A nanobody against a Legionella hydrogenase expression/formation protein

The target was a hydrogenase expression/formation protein from Legionella, possibly a single domain of it. Its binding site combined a strand, nearby helices and adjoining loops, with both charged and hydrophobic side chains.

Target sequence: MIELLILGIGSPFGDDRLGWEVVQGLQQKKTLQVYSAEQLQFMSCDRPGLNLLDLMQQAKTVFLIDAVRTGAKVGSLLYLENEEIKTINSIQTTHEFGLANTIEMGKTLHLLPKNLVLYGIEVNELKFQFEVTEPIRAAIHALIIRIERDISIYLRPS

Starting nanobody (VHH): QVQLVESGGGLAKPGGSLRLSCVATGTIDGFHIGGWYRQAPGKDRELVAEINRHRDTVYADSVKGRFTISRDDAKNAVYLQMSDLKSEDTAVYYCNIDVYRGGILDLEEGVYWGQGTRVTVSS

A model of the two together, with the target as the first chain:
Amino acid sequence: MIELLILGIGSPFGDDRLGWEVVQGLQQKKTLQVYSAEQLQFMSCDRPGLNLLDLMQQAKTVFLIDAVRTGAKVGSLLYLENEEIKTINSIQTTHEFGLANTIEMGKTLHLLPKNLVLYGIEVNELKFQFEVTEPIRAAIHALIIRIERDISIYLRPS
Amino acid sequence: QVQLVESGGGLAKPGGSLRLSCVATGTIDGFHIGGWYRQAPGKDRELVAEINRHRDTVYADSVKGRFTISRDDAKNAVYLQMSDLKSEDTAVYYCNIDVYRGGILDLEEGVYWGQGTRVTVSS
């Protein structure tokens, strides 16, 4: 069982890429390359829906990275743990279930990891375009730095 | 507006103990990472200890086994128990807290520093 799984949720279009872009940035950090595969793994998923629950079974702790719409300013960073996650509205353009609904289903079925953290970036309405917008690009950079710090503290208990 | 209230600094003898406290006040839902840093005269500020919401901790090598960081989420507080103090521990100690409100993190305005509390260790 993996200690910590970093799981970026997204698609190839516009600001919905942000989960993948954050994971890609984290994978390039040399400070994180000192951990074994049993300690730290990275994954990017194309809108997994309910398959998310199966993916999360691989790890004791999962850091999810996804676009969110909560009414906050675009580019705002969101951090929610476990029960707190039920309070968000996920961006859903093509799926029947949002992220919050998927997590609630997992709780009912006892399929959630021991610790689940959501790192969200507030987005506007998702548009059919290729490039990430400037506010979201800045947020991706800031979130990479924050998650790198969080991983370093999490994986080095004293 | 968030304010950090630091206390517990002062003068100690070598081998003595002090307990630093840092309490965050204002409208917050909690904090993610709390920590203590220190700056001795003529030196750069250095990390002393950090603690996350799950009580995972990081310590500088120079303080391992002598200092203990802890947190009280009900009070939004971070503590540093300093034991077996040495003259090399003489510095201004700064609290750092990464607060959040409604789940929102602001890495520029959500990170707060205390004004510093002086610790002097002399015979």

Numbering runs sequentially along each chain rather than following an antibody scheme. Every structure and change in binding described here was computed, not measured. Each variant was built on the incumbent, the best design up to that point.

The first variant, His54→Phe in the binder's CDR2 loop, was predicted to bind far more weakly than the start. Histidine had hydrogen-bonded to target Glu81, which a phenyl ring cannot do. That loss may have mattered, but the variant could not be placed reliably on the target.

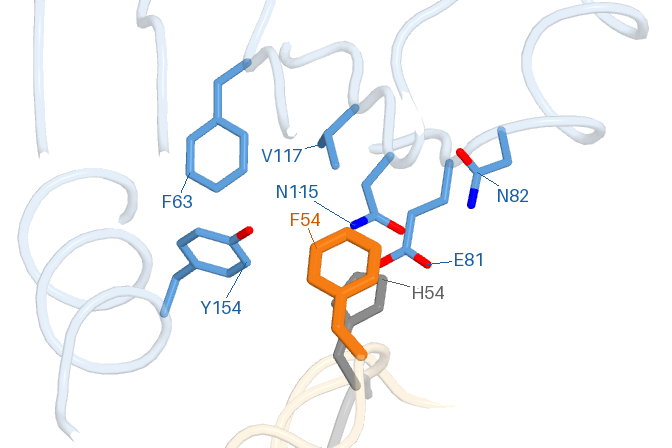
His54→Phe, with the old side chain gray, the new one orange and target residues, including Glu81, blue. Only one of the repeated predictions is pictured each time, with dashes for its possible hydrogen bonds; the text follows the consensus of the predictions, so the two can differ.

Arg53→Val also weakened predicted binding greatly. Arginine had rested against target Tyr79 and formed salt bridges with target Glu81 and Glu84. No dependable complex emerged, though short, neutral valine presumably left this acidic patch without a partner.

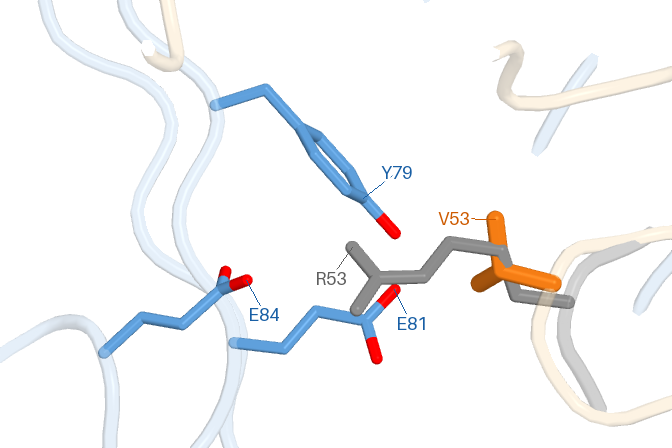
Arg53→Val with target Tyr79, Glu81 and Glu84.

With Asp56→Tyr, the nanobody was again expected to bind much more weakly. Aspartate had lain against target Ile153 and Tyr154. A bulky ring may not have fitted there, but the new geometry was too uncertain to tell.

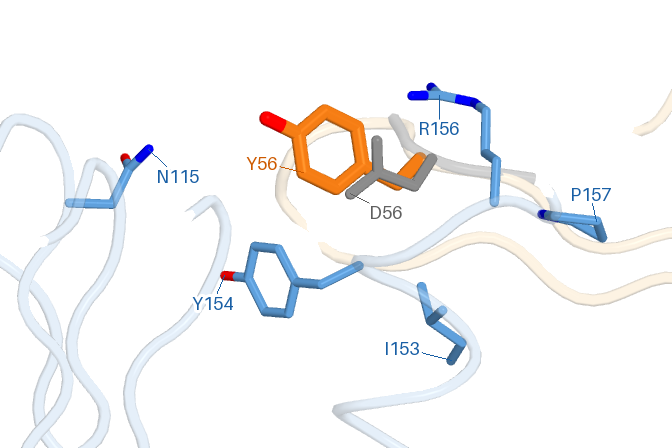
Asp56→Tyr near target Ile153, Tyr154 and Arg156.

In CDR3, Ile104→Asp gave far weaker predicted binding. Isoleucine had made hydrophobic contact with target Leu78. Holding a charge against such a surface costs favorable interactions with water, a plausible explanation, although the variant's position remained unresolved.

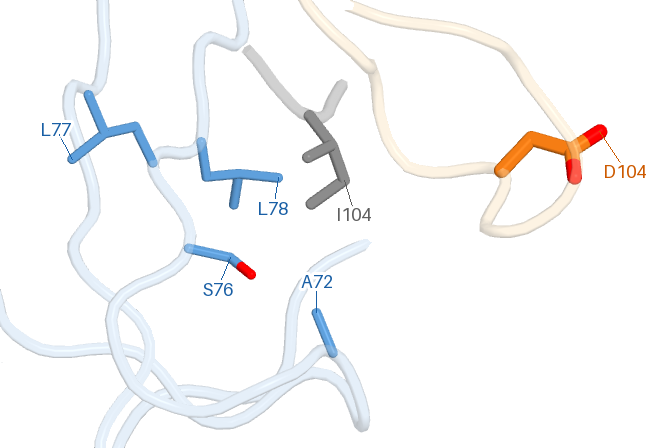
Ile104→Asp laid onto the earlier design's pose, with target Ala72, Leu77 and Leu78.

The Asn96→Tyr variant was computed to bind far more weakly too. Asparagine had only grazed target Arg149, and tyrosine yielded no trustworthy model, so the contacts did not explain the drop.

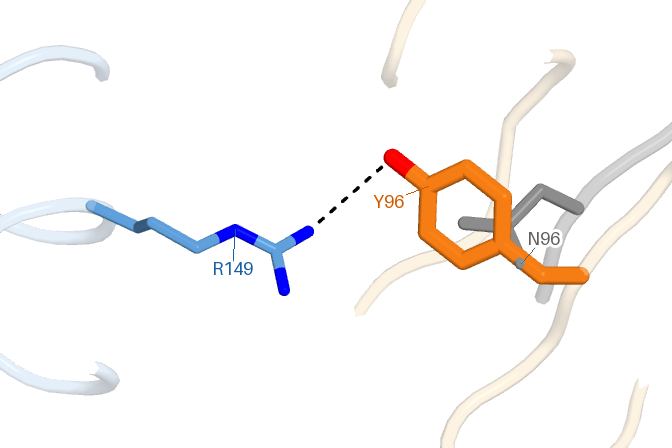
Asn96→Tyr with target Arg149.

Asn52→Glu + Thr57→Asp sharply reduced predicted binding. Asparagine had touched target Ile153, and threonine had hydrogen-bonded to target Ser158. The added negative charge may have been unwelcome, but the new contacts were uncertain and neither substitution was tested alone. The starting design remained the incumbent.

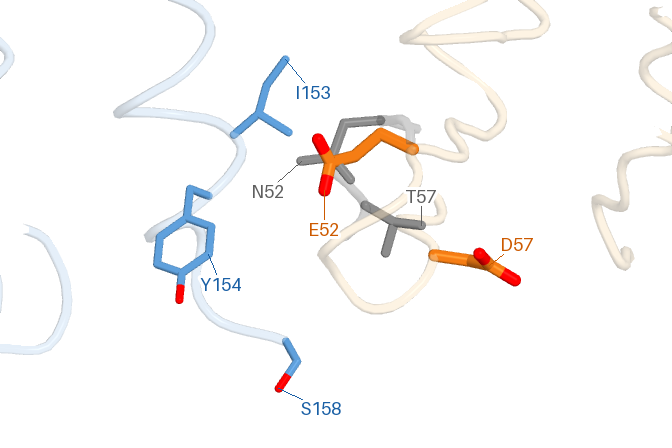
Asn52→Glu + Thr57→Asp with target Ile153, Tyr154 and Ser158.

Leu107→Ile left predicted binding about the same. Both isomers nestled against target Leu77, Ala142 and Arg146, as their similar size and hydrophobicity would suggest. Binder His32 lost its hydrogen bond to target Tyr79, and binder Ile104 its contact with target Leu78, at no evident net cost. Leucine was kept.

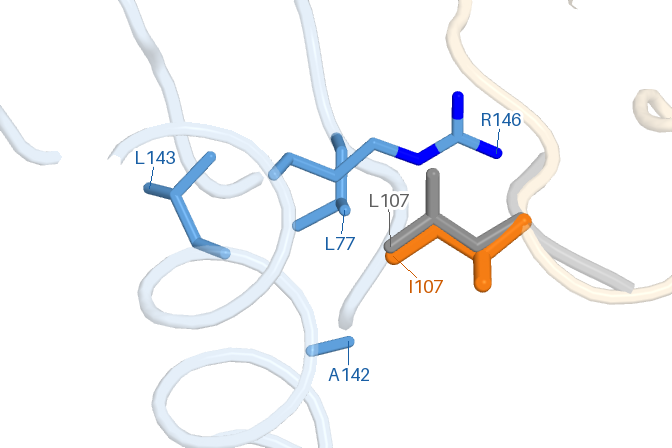
Leu107→Ile with target Leu77, Ala142 and Arg146.

The Gly103→Met variant was predicted to bind more tightly and became the incumbent. The main-chain hydrogen bond to target Tyr79 survived, while the new side chain reached target Leu78, Leu80 and Ile88. Binder Leu105 also met target Arg146. This added packing probably outweighed losses at binder His32, which gave up its hydrogen bond to target Tyr79 and its contact with target Asp150.

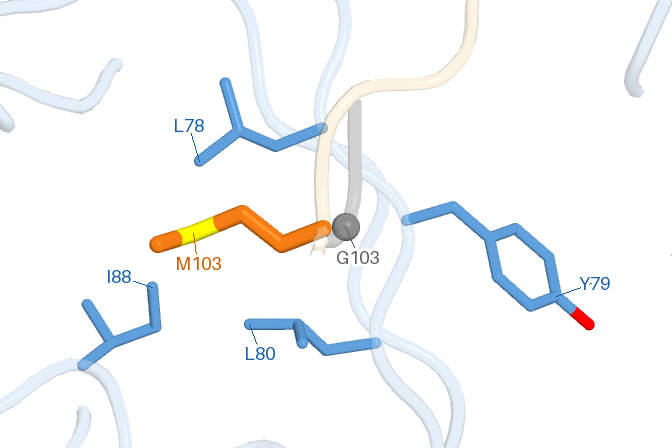
Gly103→Met with target Leu78, Tyr79, Leu80 and Ile88.

Glu50→Asp + Asp98→Glu tightened predicted binding further, and both were carried forward. One acid became shorter and the other longer, yet each kept its salt bridge, binder position 50 with target Arg149 and 98 with target Arg146. The nanobody shifted, and its Asp50 leaned on target Arg149 where glutamate had leaned on target Ile153.

Target Arg149 also gained a backbone hydrogen bond with binder Asp56 and contact with binder Val58, while binder Met103 reached target Glu84. In exchange, binder Ile33 and Asn52 left target Ile153, and binder Asp56 left target Tyr154. The altered reach of the acids may have seated the nanobody better along the helix, but the credit belonged to the pair.

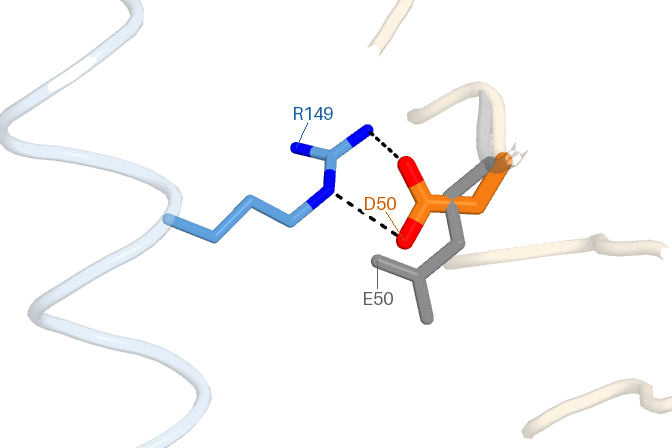
Glu50→Asp with target Arg149, the old binder laid onto the new pose.

After Val111→His, the design was expected to bind far more weakly than this incumbent. Valine had merely brushed target Arg146, and histidine only skimmed target Arg149. However, the nanobody moved: its Ile33, Asp50 and Asn52 settled against target Ile153, while Asp50's packing on target Arg149 disappeared. So did the backbone hydrogen bonds joining binder Asp56 to target Arg149 and binder Thr57 to target Arg156. The harm therefore seemed indirect, with a peripheral residue changing the whole fit.

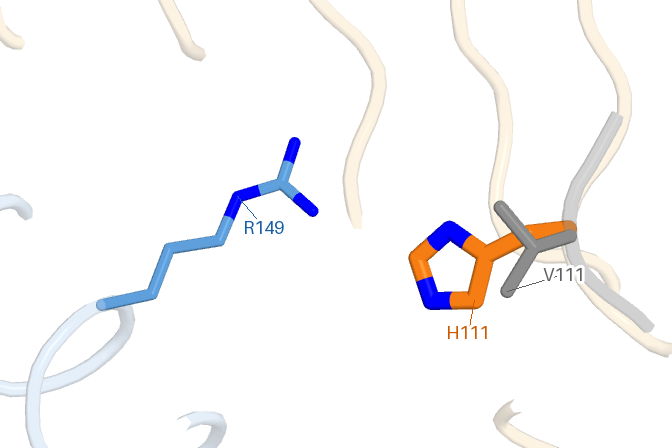
Val111→His with target Arg149, the old binder superimposed on the new pose.

The reversal Met103→Gly gave tighter predicted binding and a new incumbent. Glycine preserved the main-chain hydrogen bond to target Tyr79 while surrendering methionine's contacts with target Leu80 and Glu84, so contacts alone did not explain the gain. Methionine had helped before the acids were exchanged, but afterward no longer lay against target Leu78 and Ile88. Perhaps its remaining packing no longer repaid the cost of immobilizing a flexible side chain.

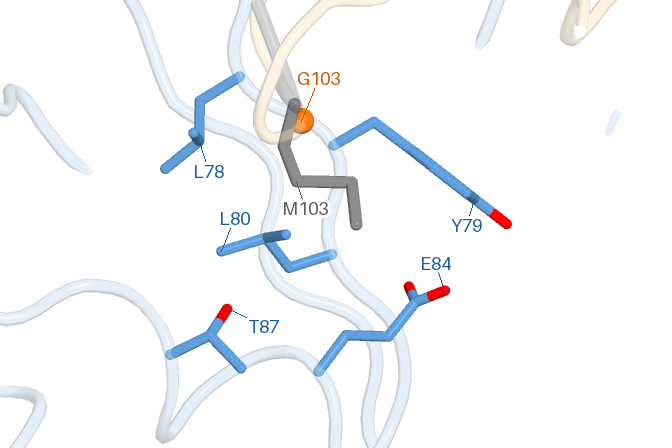
Met103→Gly with target Tyr79, Leu80 and Glu84.

Asp50→Ala made computed binding far weaker. Aspartate had packed and paired its charge with target Arg149, which alanine scarcely reached. Binder Val58 also lost that arginine, and binder Leu107 lost target Ala139. Binder Glu98 picked up a salt bridge to target Arg149, apparently a poor replacement for the one from position 50.

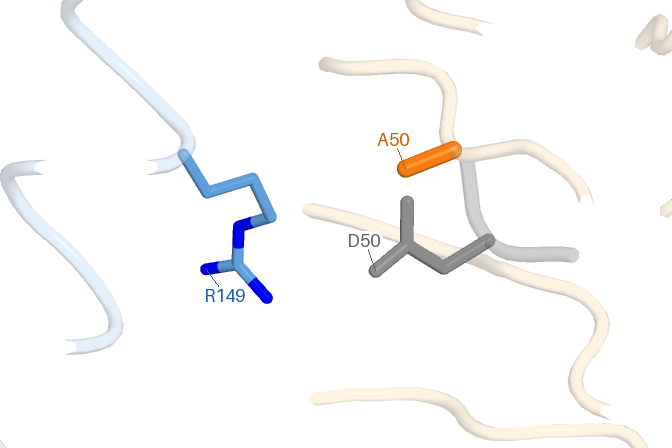
Asp50→Ala with target Arg149.

For Ile51→Val, predicted binding was essentially unchanged. Either side chain made only glancing contact with target Arg149, so removing a carbon probably altered little. The incumbent stood.

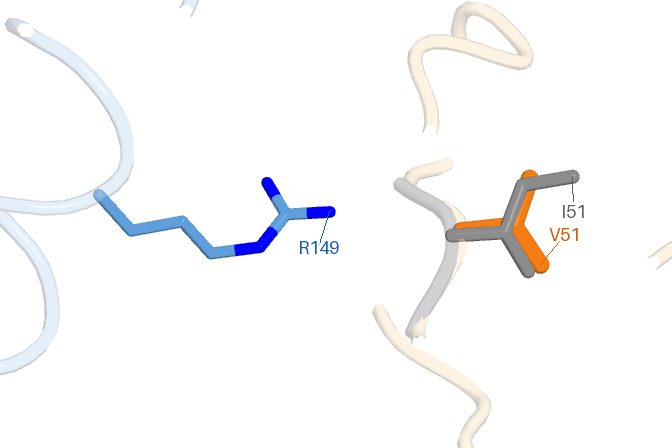
Ile51→Val with target Arg149.

Leu107→Ile, now tried in the newer background, again made no appreciable difference to predicted binding. Isoleucine held on to target Leu77 and Ala142 but missed Ala139, suggesting that this patch tolerated either branching pattern. Leucine stayed.

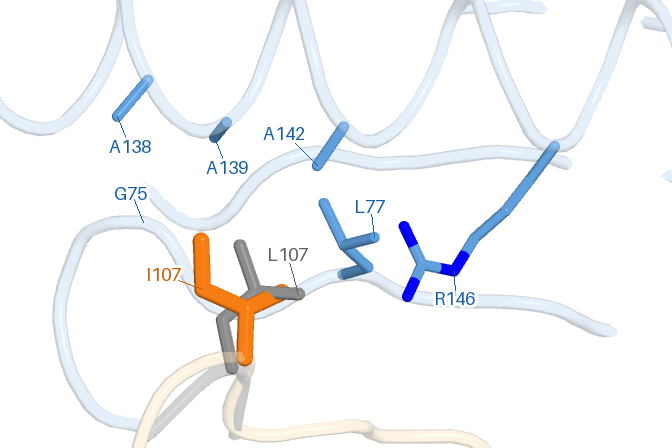
Leu107→Ile with target Leu77, Ala139 and Ala142.

Glu98→Asp + Tyr100→Trp was predicted to bind more weakly. Aspartate retained the salt bridge to target Arg146 and added packing against it. Where tyrosine had touched target Tyr79, the larger tryptophan also reached target Leu77, Leu78, Tyr119, Leu143 and Arg146. The nanobody shifted, its His32 hydrogen-bonding to target Asp150 and its Ile33 meeting target Arg149 and Ile153. Meanwhile, binder Asp56, Thr57 and Val58 lost interactions with target Ile153, Arg156 and Arg149, respectively. Loosening CDR2 may have cost more than the new contacts supplied, though neither substitution could be blamed individually.

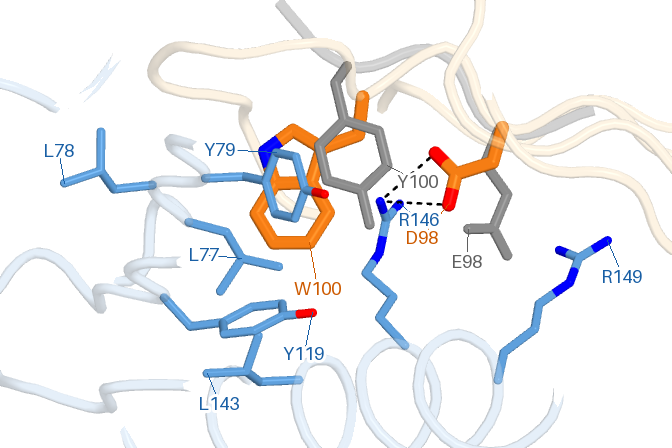
Glu98→Asp + Tyr100→Trp with target Tyr79, Tyr119 and Arg146, the old binder laid onto the new pose.

With Asp50→Leu + Ile104→Val, modelled binding was weaker as well. Leucine still lay against target Arg149 but could not pair with its charge, and valine kept target Ala72 while losing Leu78. Target Arg149 lost binder Val58 but gained contact with binder Ile33 and a salt bridge with binder Glu98, and binder Arg53 added packing against target Glu81. The missing acid at position 50 was a likely contributor, given the alanine result, but the two substitutions were not separated.

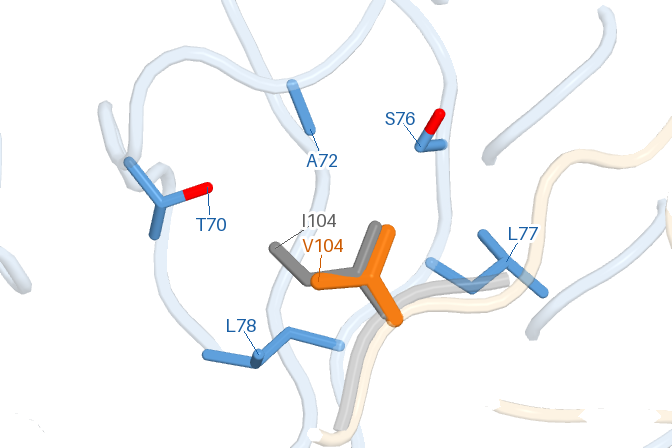
Ile104→Val with target Ala72, Leu77 and Leu78.

The best design overall was the one produced by restoring Gly103. It differed from the start only by Glu50→Asp + Asp98→Glu and was predicted to bind far more tightly, with a confidently modelled interface.

Final nanobody: QVQLVESGGGLAKPGGSLRLSCVATGTIDGFHIGGWYRQAPGKDRELVADINRHRDTVYADSVKGRFTISRDDAKNAVYLQMSDLKSEDTAVYYCNIEVYRGGILDLEEGVYWGQGTRVTVSS

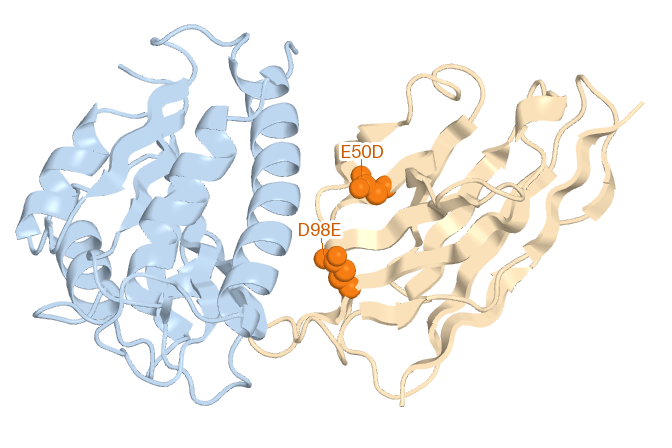
The final complex, with the target pale blue, the binder pale orange and the side chains of Glu50→Asp + Asp98→Glu as orange spheres.

Taken together, the predictions favored a binder that matched this target's charges at the appropriate reach. Along the helix, that meant binder Asp50 facing target Arg149 and binder Glu98 facing target Arg146, supported by backbone hydrogen bonds and packing from binder residues 56 to 58. Opposite target Glu81 and Glu84, they favored positively charged Arg53 and hydrogen-bonding His54 in the binder. Binder Asp106 and Glu108 also paired with target Lys73, although neither was varied.

Along the strand, the favored design joined the backbones of binder Gly103 and Leu105 to those of target Tyr79 and Leu77. It kept hydrophobic isoleucine at binder position 104 and tyrosine at 100, while 107 accepted leucine or isoleucine. The preference at 103 depended on context, with glycine ahead of methionine once the acids were exchanged.

The predictions disfavored nonpolar replacements at binder positions 50, 53 and 54, an acid at 104, tyrosine at 56 or 96, and histidine at 111. They also ran against paired acids at 52 and 57, and against Trp100 combined with Asp98, where extra contacts came at the expense of the CDR2 grip on the helix.